# Fitting a nanobody to a DUF1878 family protein

This site sets grease beside charge. Its helices expose leucine, valine, isoleucine and proline, while acidic and basic side chains line the edges. A binder has to cover the nonpolar surface without stripping water from charged groups and leaving them unpartnered.

The target is a DUF1878 family protein from Bacillaceae, possibly a single domain of it: MSELNNLTLFQLQLLTKIIDINKYPFTKLVIEHQLTQEEYNELFSTLEQLNGEYQEQIEEGLLDYSSHLVRFVGSLSDKLEPTETVYALHQEGFYPDLLSEFIKIIKKDGL

The starting binder is a nanobody (VHH): EVQLVESGGGLVQAGGSLRLSCVASGISLNSFFMAWYRQPPGNERDWVATISRSASAAADSVKGRFTVSRDNAKNTLYLQMNSLEPEDTATYYCWDYKRKIWGQGTLVTVSS

The predicted pose of the binder on its target:
Amino acid sequence: MSELNNLTLFQLQLLTKIIDINKYPFTKLVIEHQLTQEEYNELFSTLEQLNGEYQEQIEEGLLDYSSHLVRFVGSLSDKLEPTETVYALHQEGFYPDLLSEFIKIIKKDGL
Amino acid sequence: EVQLVESGGGLVQAGGSLRLSCVASGISLNSFFMAWYRQPPGNERDWVATISRSASAAADSVKGRFTVSRDNAKNTLYLQMNSLEPEDTATYYCWDYKRKIWGQGTLVTVSS
Repeated sequence: MSELNNLTLFQLQLLTKIIDINKYPFTKLVIEHQLTQEEYNELFSTLEQLNGEYQEQIEEGLLDYSSHLVRFVGSLSDKLEPTETVYALHQEGFYPDLLSEFIKIIKKDGL
Repeated sequence: EVQLVESGGGLVQAGGSLRLSCVASGISLNSFFMAWYRQPPGNERDWVATISRSASAAADSVKGRFTVSRDNAKNTLYLQMNSLEPEDTATYYCWDYKRKIWGQGTLVTVSS
């Protein structure tokens, strides 16, 4: 186990030398804040659910998604700041329409 | 200097109600997101409810029983807790998402 850990750490060090992590702002947040795989999976499970609701409700003409944003924030690990996370997810390209709506709310309601 | 201070906890019978308060000092309680969390004895901190300026949401375990609100003029976040159950026994904390600060907590004990 410790030999495997040492090899894995070396391999990770090599990868970090060739990857521009700034192109992946949400992945950078995950690594920097030590999000567990369970926290990561829960975050995307919540986004998938909210995105499904968004797609149905926008066709029905719903204009206000403030409650969806609060539900996302409430499910988010306390390791992550919500506004920063929303921007990072959007910049990395996840659920672009849903996250654009979240950004609109954040900007309209101030910061 | 910047502080969040919870109050309103205590001993209550099952089925009862309590209203918790969280007063901010040194900052204006106008952060876009604020929340209540709780830590049951011997367990990790659990999300209870979050409020933004225009909406709020609560965890499934307390939905319909607990309501978060705030009064910016009084610099105070509230948690109205109704139909309390013994499993609601915990120390309750308010949380400022932007500043990443916790209050010191207020203990709620629900007896059967």

All structures and binding outcomes here are computed predictions, with no affinity measurements behind them. Residues are numbered sequentially along each chain, not by an antibody scheme. Each candidate carries substitutions in the parent, the best binder so far, and is compared with it.

## The nonpolar patch and Asp109

Would S54R with Y97W tighten or loosen the grip on the target?

Result: Loosen it, by prediction. In CDR2, the binder's Ser54 hydrogen-bonds to target Ser66 and Asp109. Arginine trades these bonds for a salt bridge to Asp109, but also brings its positive charge close to target Lys108. In CDR3, Trp97 keeps the tyrosine's contacts with target Val73 and Pro82 and spreads onto Leu76, Ser77 and Asp78. Charge repulsion or crowding could each be responsible.

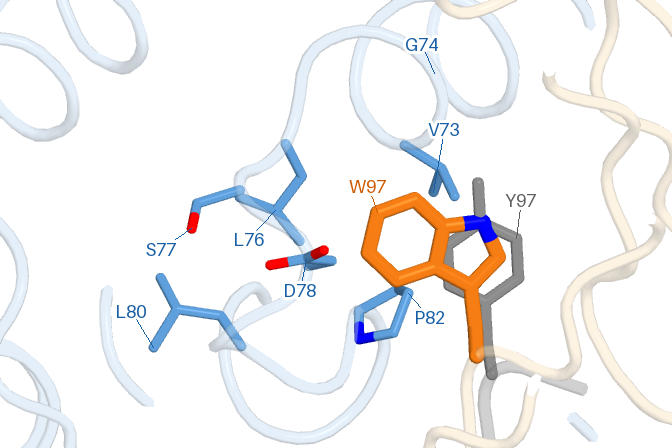
Y97W near target Val73, Asp78 and Pro82, with the old side chain gray, the new one orange and target residues blue. These views use one predicted model apiece and draw its polar contacts as dashes; only those that persist from model to model count as bonds in the text.

Would the binder bind better or worse after F33I?

Result: Much worse, the prediction says. The binder's Phe33, in CDR1, rests against target Leu69, Val73 and Pro82. With isoleucine, no reliable binding arrangement emerges. It is hydrophobic too, but probably cannot span the patch as the flat ring does.

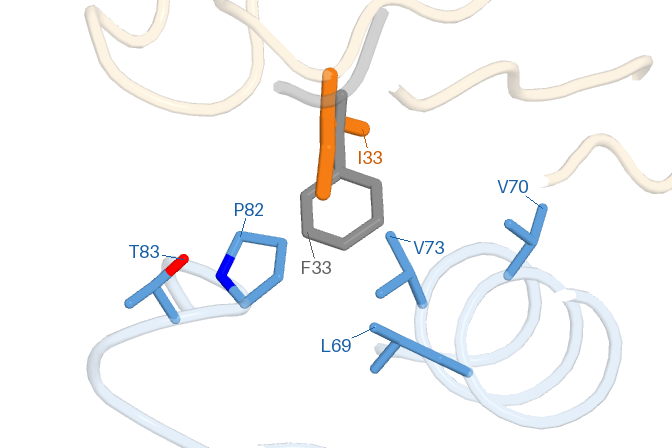
F33I near target Leu69, Val73 and Pro82, with the variant laid onto the parent's pose.

Can I order S54N without worrying about losing binding?

Result: Yes, predicted binding holds steady. The binder's Asn54 keeps a hydrogen bond to target Asp109 and gives up the one to Ser66, suggesting that a neutral donor facing the carboxylate is enough. With no gain, the parent keeps serine.

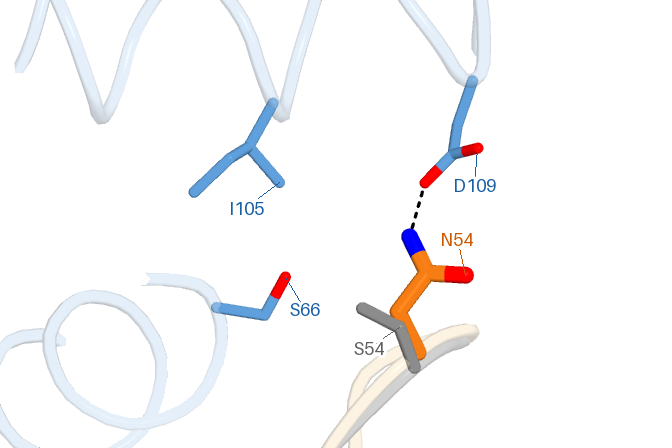
S54N beside target Ser66, Ile105 and Asp109.

Claim: the F33V variant is a better binder than the parent. Agree or disagree?

Result: Disagree; it is predicted to bind far worse. No dependable pose is found. Valine is shorter still than isoleucine, and would likely leave a gap where the binder's ring meets target Leu69, Val73 and Pro82.

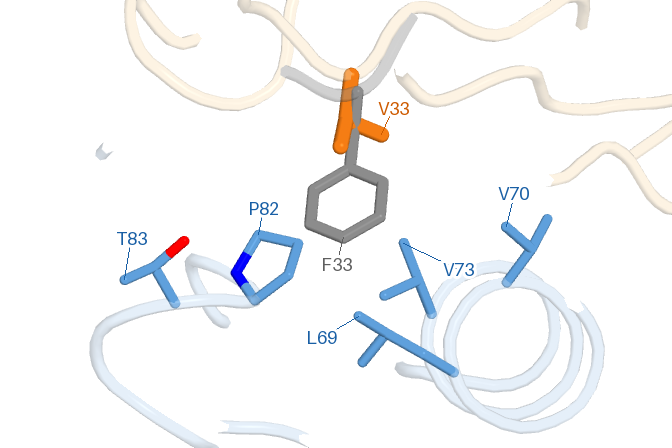
F33V near target Leu69, Val73 and Pro82, with the variant superimposed on the parent's pose.

## The CDR2 and CDR3 flanks

Would R53K with K100R strengthen or weaken the hold on the target?

Result: Strengthen it, as modelled. In CDR2, Lys53 still lies against target Asp109, though here it lacks the arginine's hydrogen bond to that residue's backbone. In CDR3, Lys100 touches target Glu81, whereas Arg100 rests on Lys79 and hydrogen-bonds to the backbone of Asp78. Arginine's broad guanidinium group suits backbone carbonyls, but neither substitution is tested alone. Both are carried forward in the new parent.

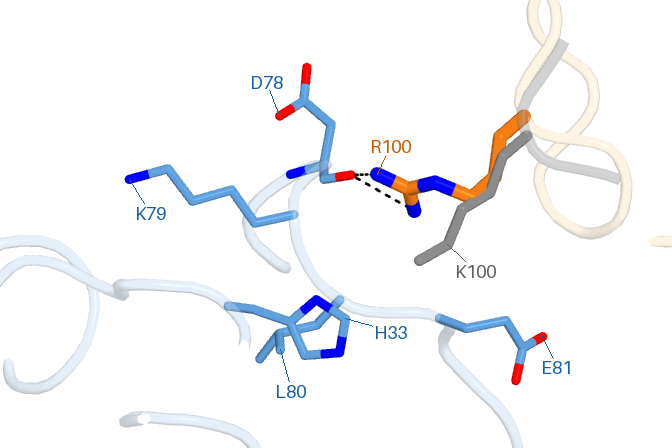
K100R beside target Asp78, Lys79 and Glu81.

Would binding be better or worse after A57P?

Result: Far worse, according to the model. The binder's Ala57, in CDR2, sits against target Val70 and Arg71. With proline the pose shifts, and position 57 only grazes target Asp64, Ser66 and Ser67. Binder Phe33 moves off target Val73 toward Ser66, Val70 and Ile105, while binder Trp47 leaves target Gly74 and binder Ala55 leaves target Ser66. Proline's rigid ring and missing amide hydrogen may disturb the backbone that seats this edge.

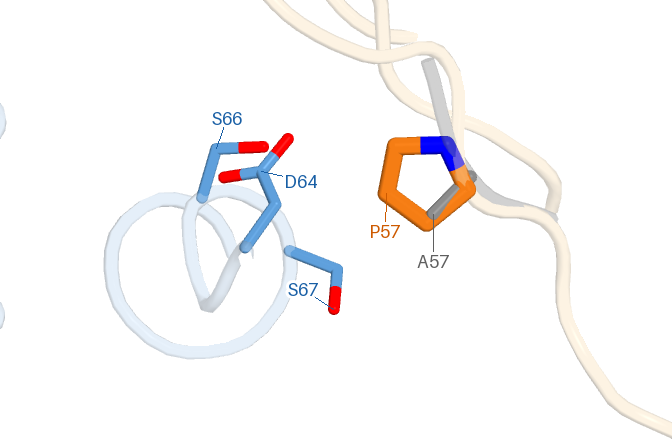
A57P near target Asp64, Ser66 and Ser67, with the old binder laid onto the new pose.

Can I order Y97P with R100G and expect to keep binding?

Result: Yes, computed binding stays about level. The binder's Pro97 keeps target Pro82 but loses Val73, and Gly100 gives up the arginine's hold on target Asp78 and Lys79. Meanwhile, binder Phe32 picks up target Ile106. The contacts do not fully explain why these losses cost so little, but neither CDR3 side chain appears indispensable. The parent is retained.

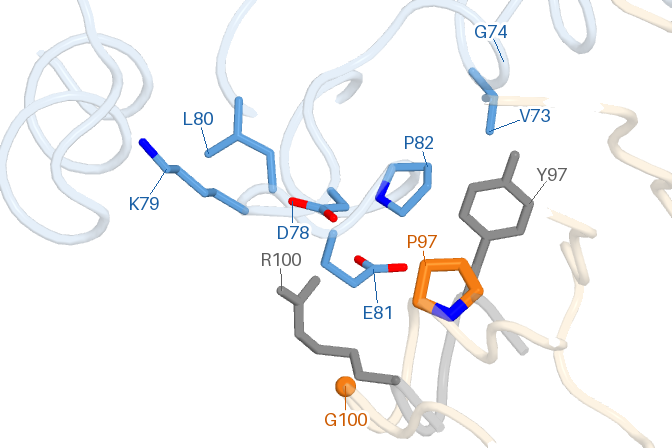
Y97P and R100G near target Val73, Asp78, Lys79 and Pro82.

Claim: K53T with A55S gives a better binder than the parent. Agree or disagree?

Result: Disagree; predicted binding is weaker. The binder's Thr53 touches target Leu111 in place of Asp109, and the positive charge beside that acid is gone. Binder Ser55 meets target Ser66 as alanine does, with no hydrogen bond to repay its added hydroxyl. Either substitution could account for the drop.

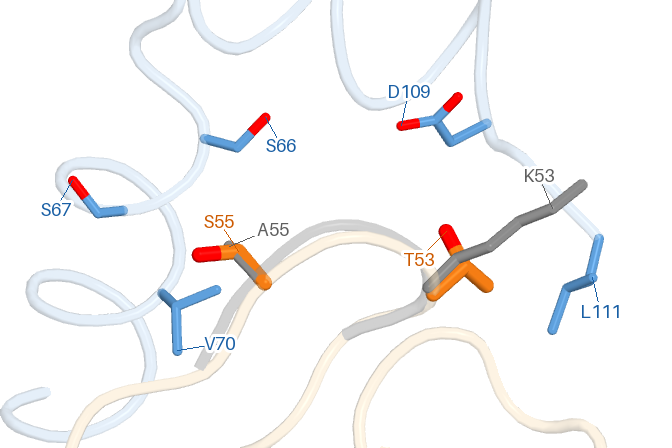
K53T and A55S near target Ser66, Asp109 and Leu111.

## Along the target's helices

Would F33R with S56I tighten or loosen the grip?

Result: Loosen it greatly, in the prediction. No convincing complex forms. The binder's Ser56, in CDR2, only brushes target Val70, while Arg33 would bring a charge to the nonpolar target residues Leu69, Val73 and Pro82. Earlier results make the lost ring the likelier cause, though S56I may contribute.

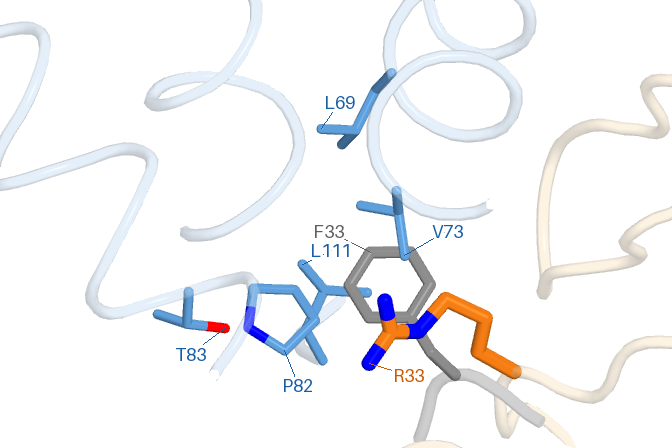
F33R near target Leu69, Val73 and Pro82.

Would the binder fare better or worse after S54E with Y97W?

Result: Much worse, as computed. The binder finds no trustworthy pose. Its Glu54 would put a negative charge where serine donates a hydrogen bond to target Asp109, and its Trp97 adds bulk by target Val73 and Pro82. Both are plausible liabilities, and this candidate cannot separate them.

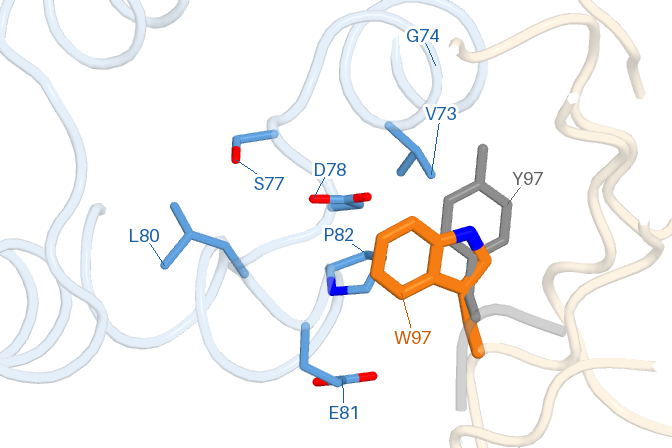
Y97W near target Val73, Asp78 and Pro82.

Can I order F32I without worrying about losing binding?

Result: Yes, binding is predicted to improve. The binder's Phe32, in CDR1, touches target Ile106 and Asp109 in the starting design, but has no consistent partner in the current parent. Ile32 settles against target Gly110. Glycine leaves the helix backbone exposed, and a compact branched side chain may fit there more readily than a ring. F32I joins R53K and K100R in the new parent.

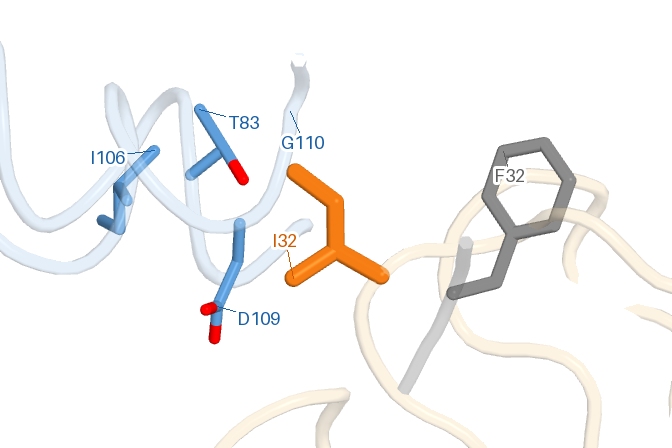
F32I near target Ile106, Asp109 and Gly110.

Claim: the variant with I51M and S56F binds better than the parent. Agree or disagree?

Result: Disagree; it is expected to bind worse. Both CDR2 positions merely skim target Val70, before and after, so the added ring finds little to cover. Binder Ile32 gains target Asp109 and binder Thr50 gains target Val73, leaving the decline unexplained by contacts.

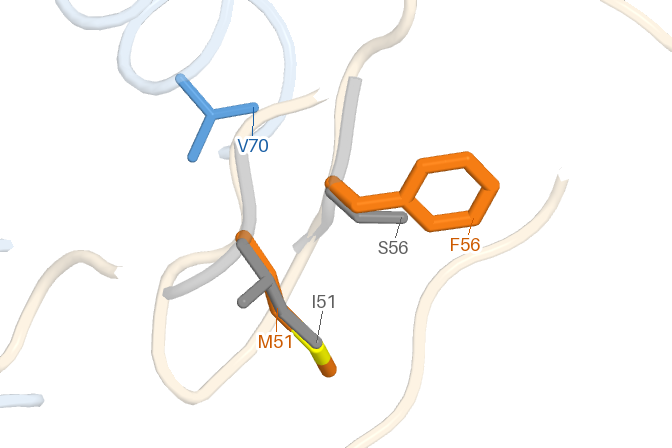
I51M and S56F beside target Val70.

## Around Val73 and Pro82

Would Y97W alone tighten or loosen the grip on the target?

Result: Loosen it sharply, the model predicts. The binder's Trp97 retains target Val73 and Pro82 and extends to Ser77, Asp78 and Leu80. Touching more does not mean fitting better: the larger ring may crowd this loop or shield its polar groups from water. Tryptophan could therefore also contribute to the declines of the earlier candidates that carry it.

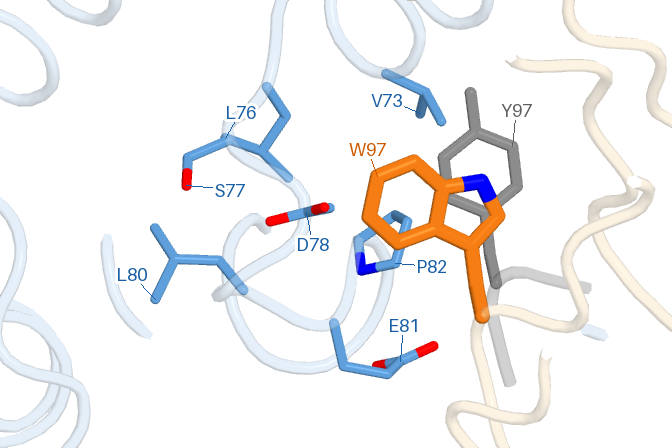
Y97W near target Val73, Ser77, Asp78, Leu80 and Pro82.

Would the binder bind better or worse after Y97K?

Result: Far worse, by prediction. Like tyrosine, the binder's Lys97 contacts target Val73 and Pro82, and it adds hydrogen bonds to the backbones of Val73 and Leu76. Elsewhere, binder Phe33 gains target Leu111 and binder Lys98 gains target Glu81. However, binder Ile32 loses target Gly110, binder Arg100 loses its bond to the target Asp78 backbone, and binder Trp102 leaves Asp78. Tucking a charge against this nonpolar patch may cost more than the new bonds return.

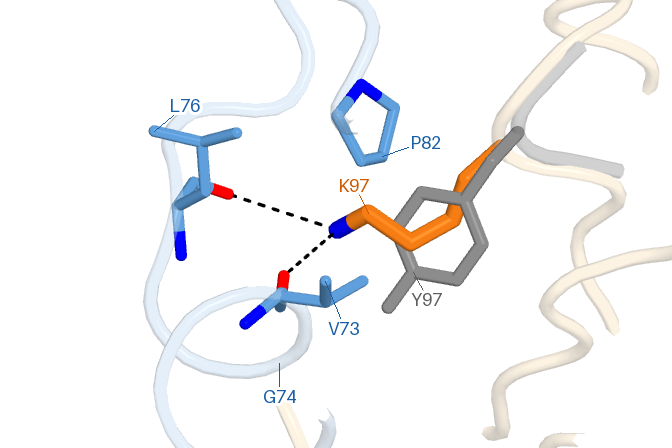
Y97K beside target Val73, Leu76 and Pro82.

Can I order F33Q with S54G and count on binding to hold?

Result: No, predicted binding falls steeply. There is no credible pose. The binder's Gln33 would offer a polar amide to target Leu69, Val73 and Pro82, and Gly54 lacks the hydroxyl that bonds to target Ser66 and Asp109. Losing the ring could suffice, though glycine's share is unknown.

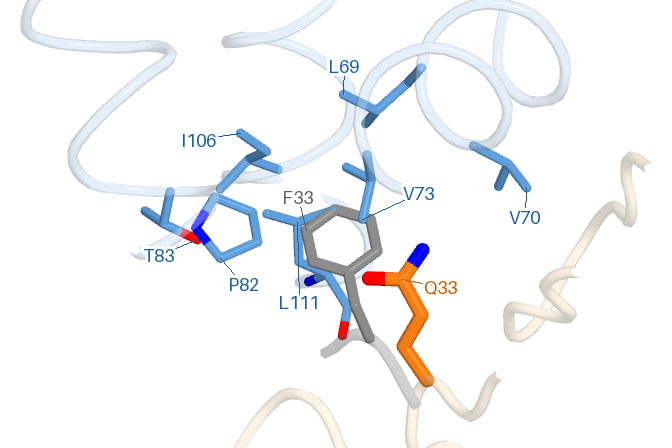
F33Q near target Leu69, Val73 and Pro82.

## CDR2 from Ser66 to Asp109

Claim: the A55I variant is a better binder than the parent. Agree or disagree?

Result: Disagree; modelled binding is much weaker. The binder's Ala55 touches target Ser66, and isoleucine reaches Ser67 as well, while binder Thr50 gains target Val73. A bulky nonpolar group probably suits these small polar residues poorly where the chains approach closely.

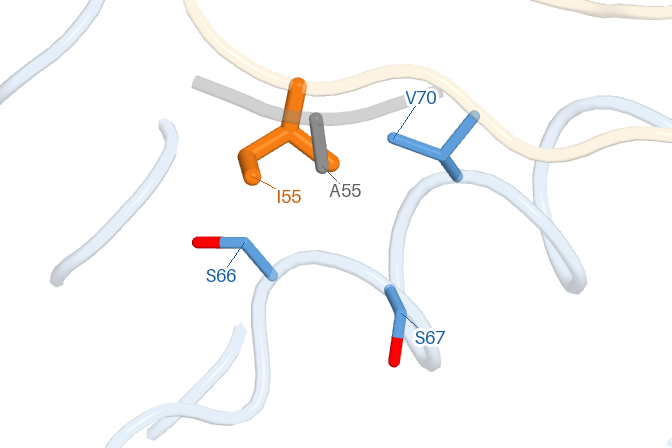
A55I beside target Ser66, Ser67 and Val70.

Would N30D with K53R tighten or loosen the grip?

Result: Neither, the prediction suggests. Binder position 30, in CDR1, has no lasting target contact as either residue. In this parent, Lys53 both touches target Asp109 and hydrogen-bonds to its backbone, and Arg53 does the same, so the basic residues look interchangeable. Binder Ile32 gains target Asp109 while binder Trp95 loses target Asp78. The parent stays.

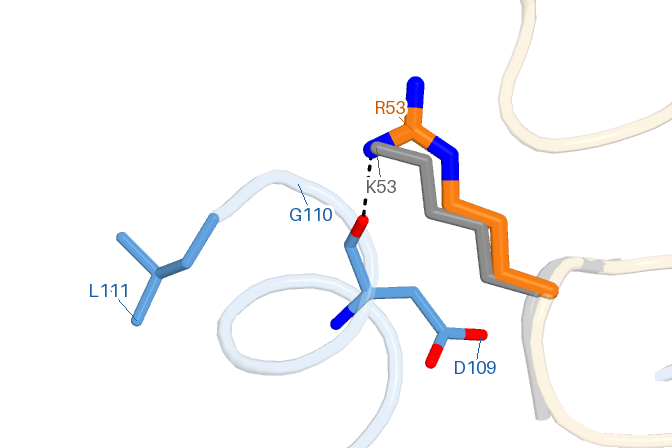
K53R beside target Asp109, Gly110 and Leu111.

Would binding be better or worse after T50Q?

Result: Much worse, as modelled. The binder's Thr50, in CDR2, lies against target Val70, and with glutamine no reliable pose is found. The longer polar side chain may have neither room nor a bonding partner on this helix face.

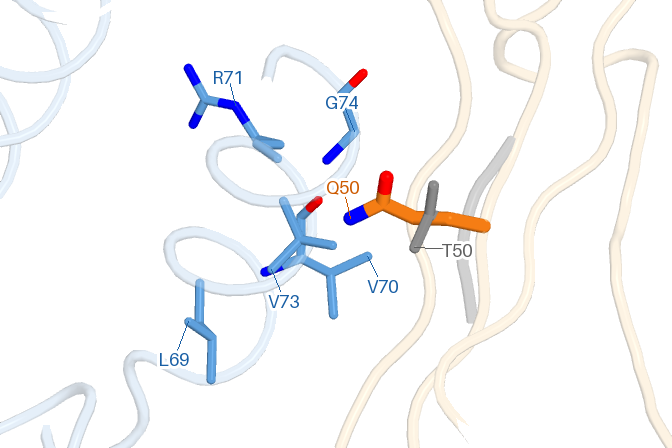
T50Q near target Val70, Val73 and Gly74, with the variant laid onto the parent's pose.

## The whole interface

The best design overall carries F32I, R53K and K100R: EVQLVESGGGLVQAGGSLRLSCVASGISLNSIFMAWYRQPPGNERDWVATISKSASAAADSVKGRFTVSRDNAKNTLYLQMNSLEPEDTATYYCWDYKRRIWGQGTLVTVSS

It is predicted to bind far better than the starting design, with moderate confidence in the modelled interface.

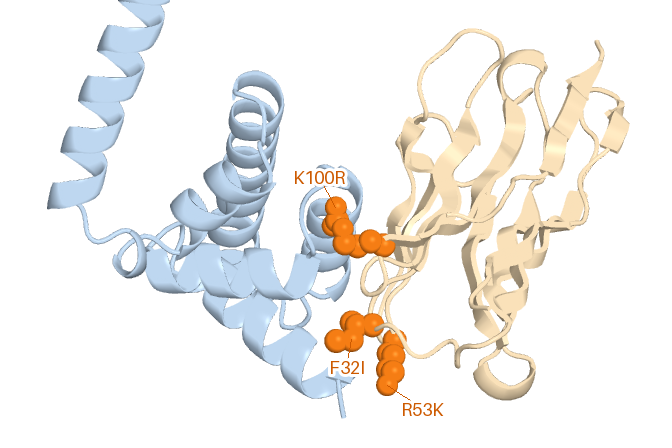
The final complex, with the target pale blue, the binder pale orange and side chains that differ from the start as orange spheres.

The predictions favor phenylalanine at binder position 33, covering target Leu69, Val73 and Pro82; every candidate that replaces it fares far worse. Beside it, they favor isoleucine at 32, against target Gly110. Binder Tyr97 shares the Val73 and Pro82 patch. Proline there is tolerated alongside R100G, but tryptophan and lysine are best avoided.

Along the helix bearing target Ser66 and Val70, the predictions favor small side chains in binder Thr50, Ala55 and Ala57, with framework Trp47 over target Gly74. They argue against glutamine at 50, isoleucine at 55 and proline at 57.

Around target Asp109, they favor neutral hydrogen-bond donors, namely binder Ser52 and serine or asparagine at 54, with lysine or arginine at 53. Binder Trp95, Arg100 and Trp102 meet the target's Asp78 loop, although the arginine appears dispensable. Throughout, the predictions favor a close chemical fit over bulk that merely touches more of the target.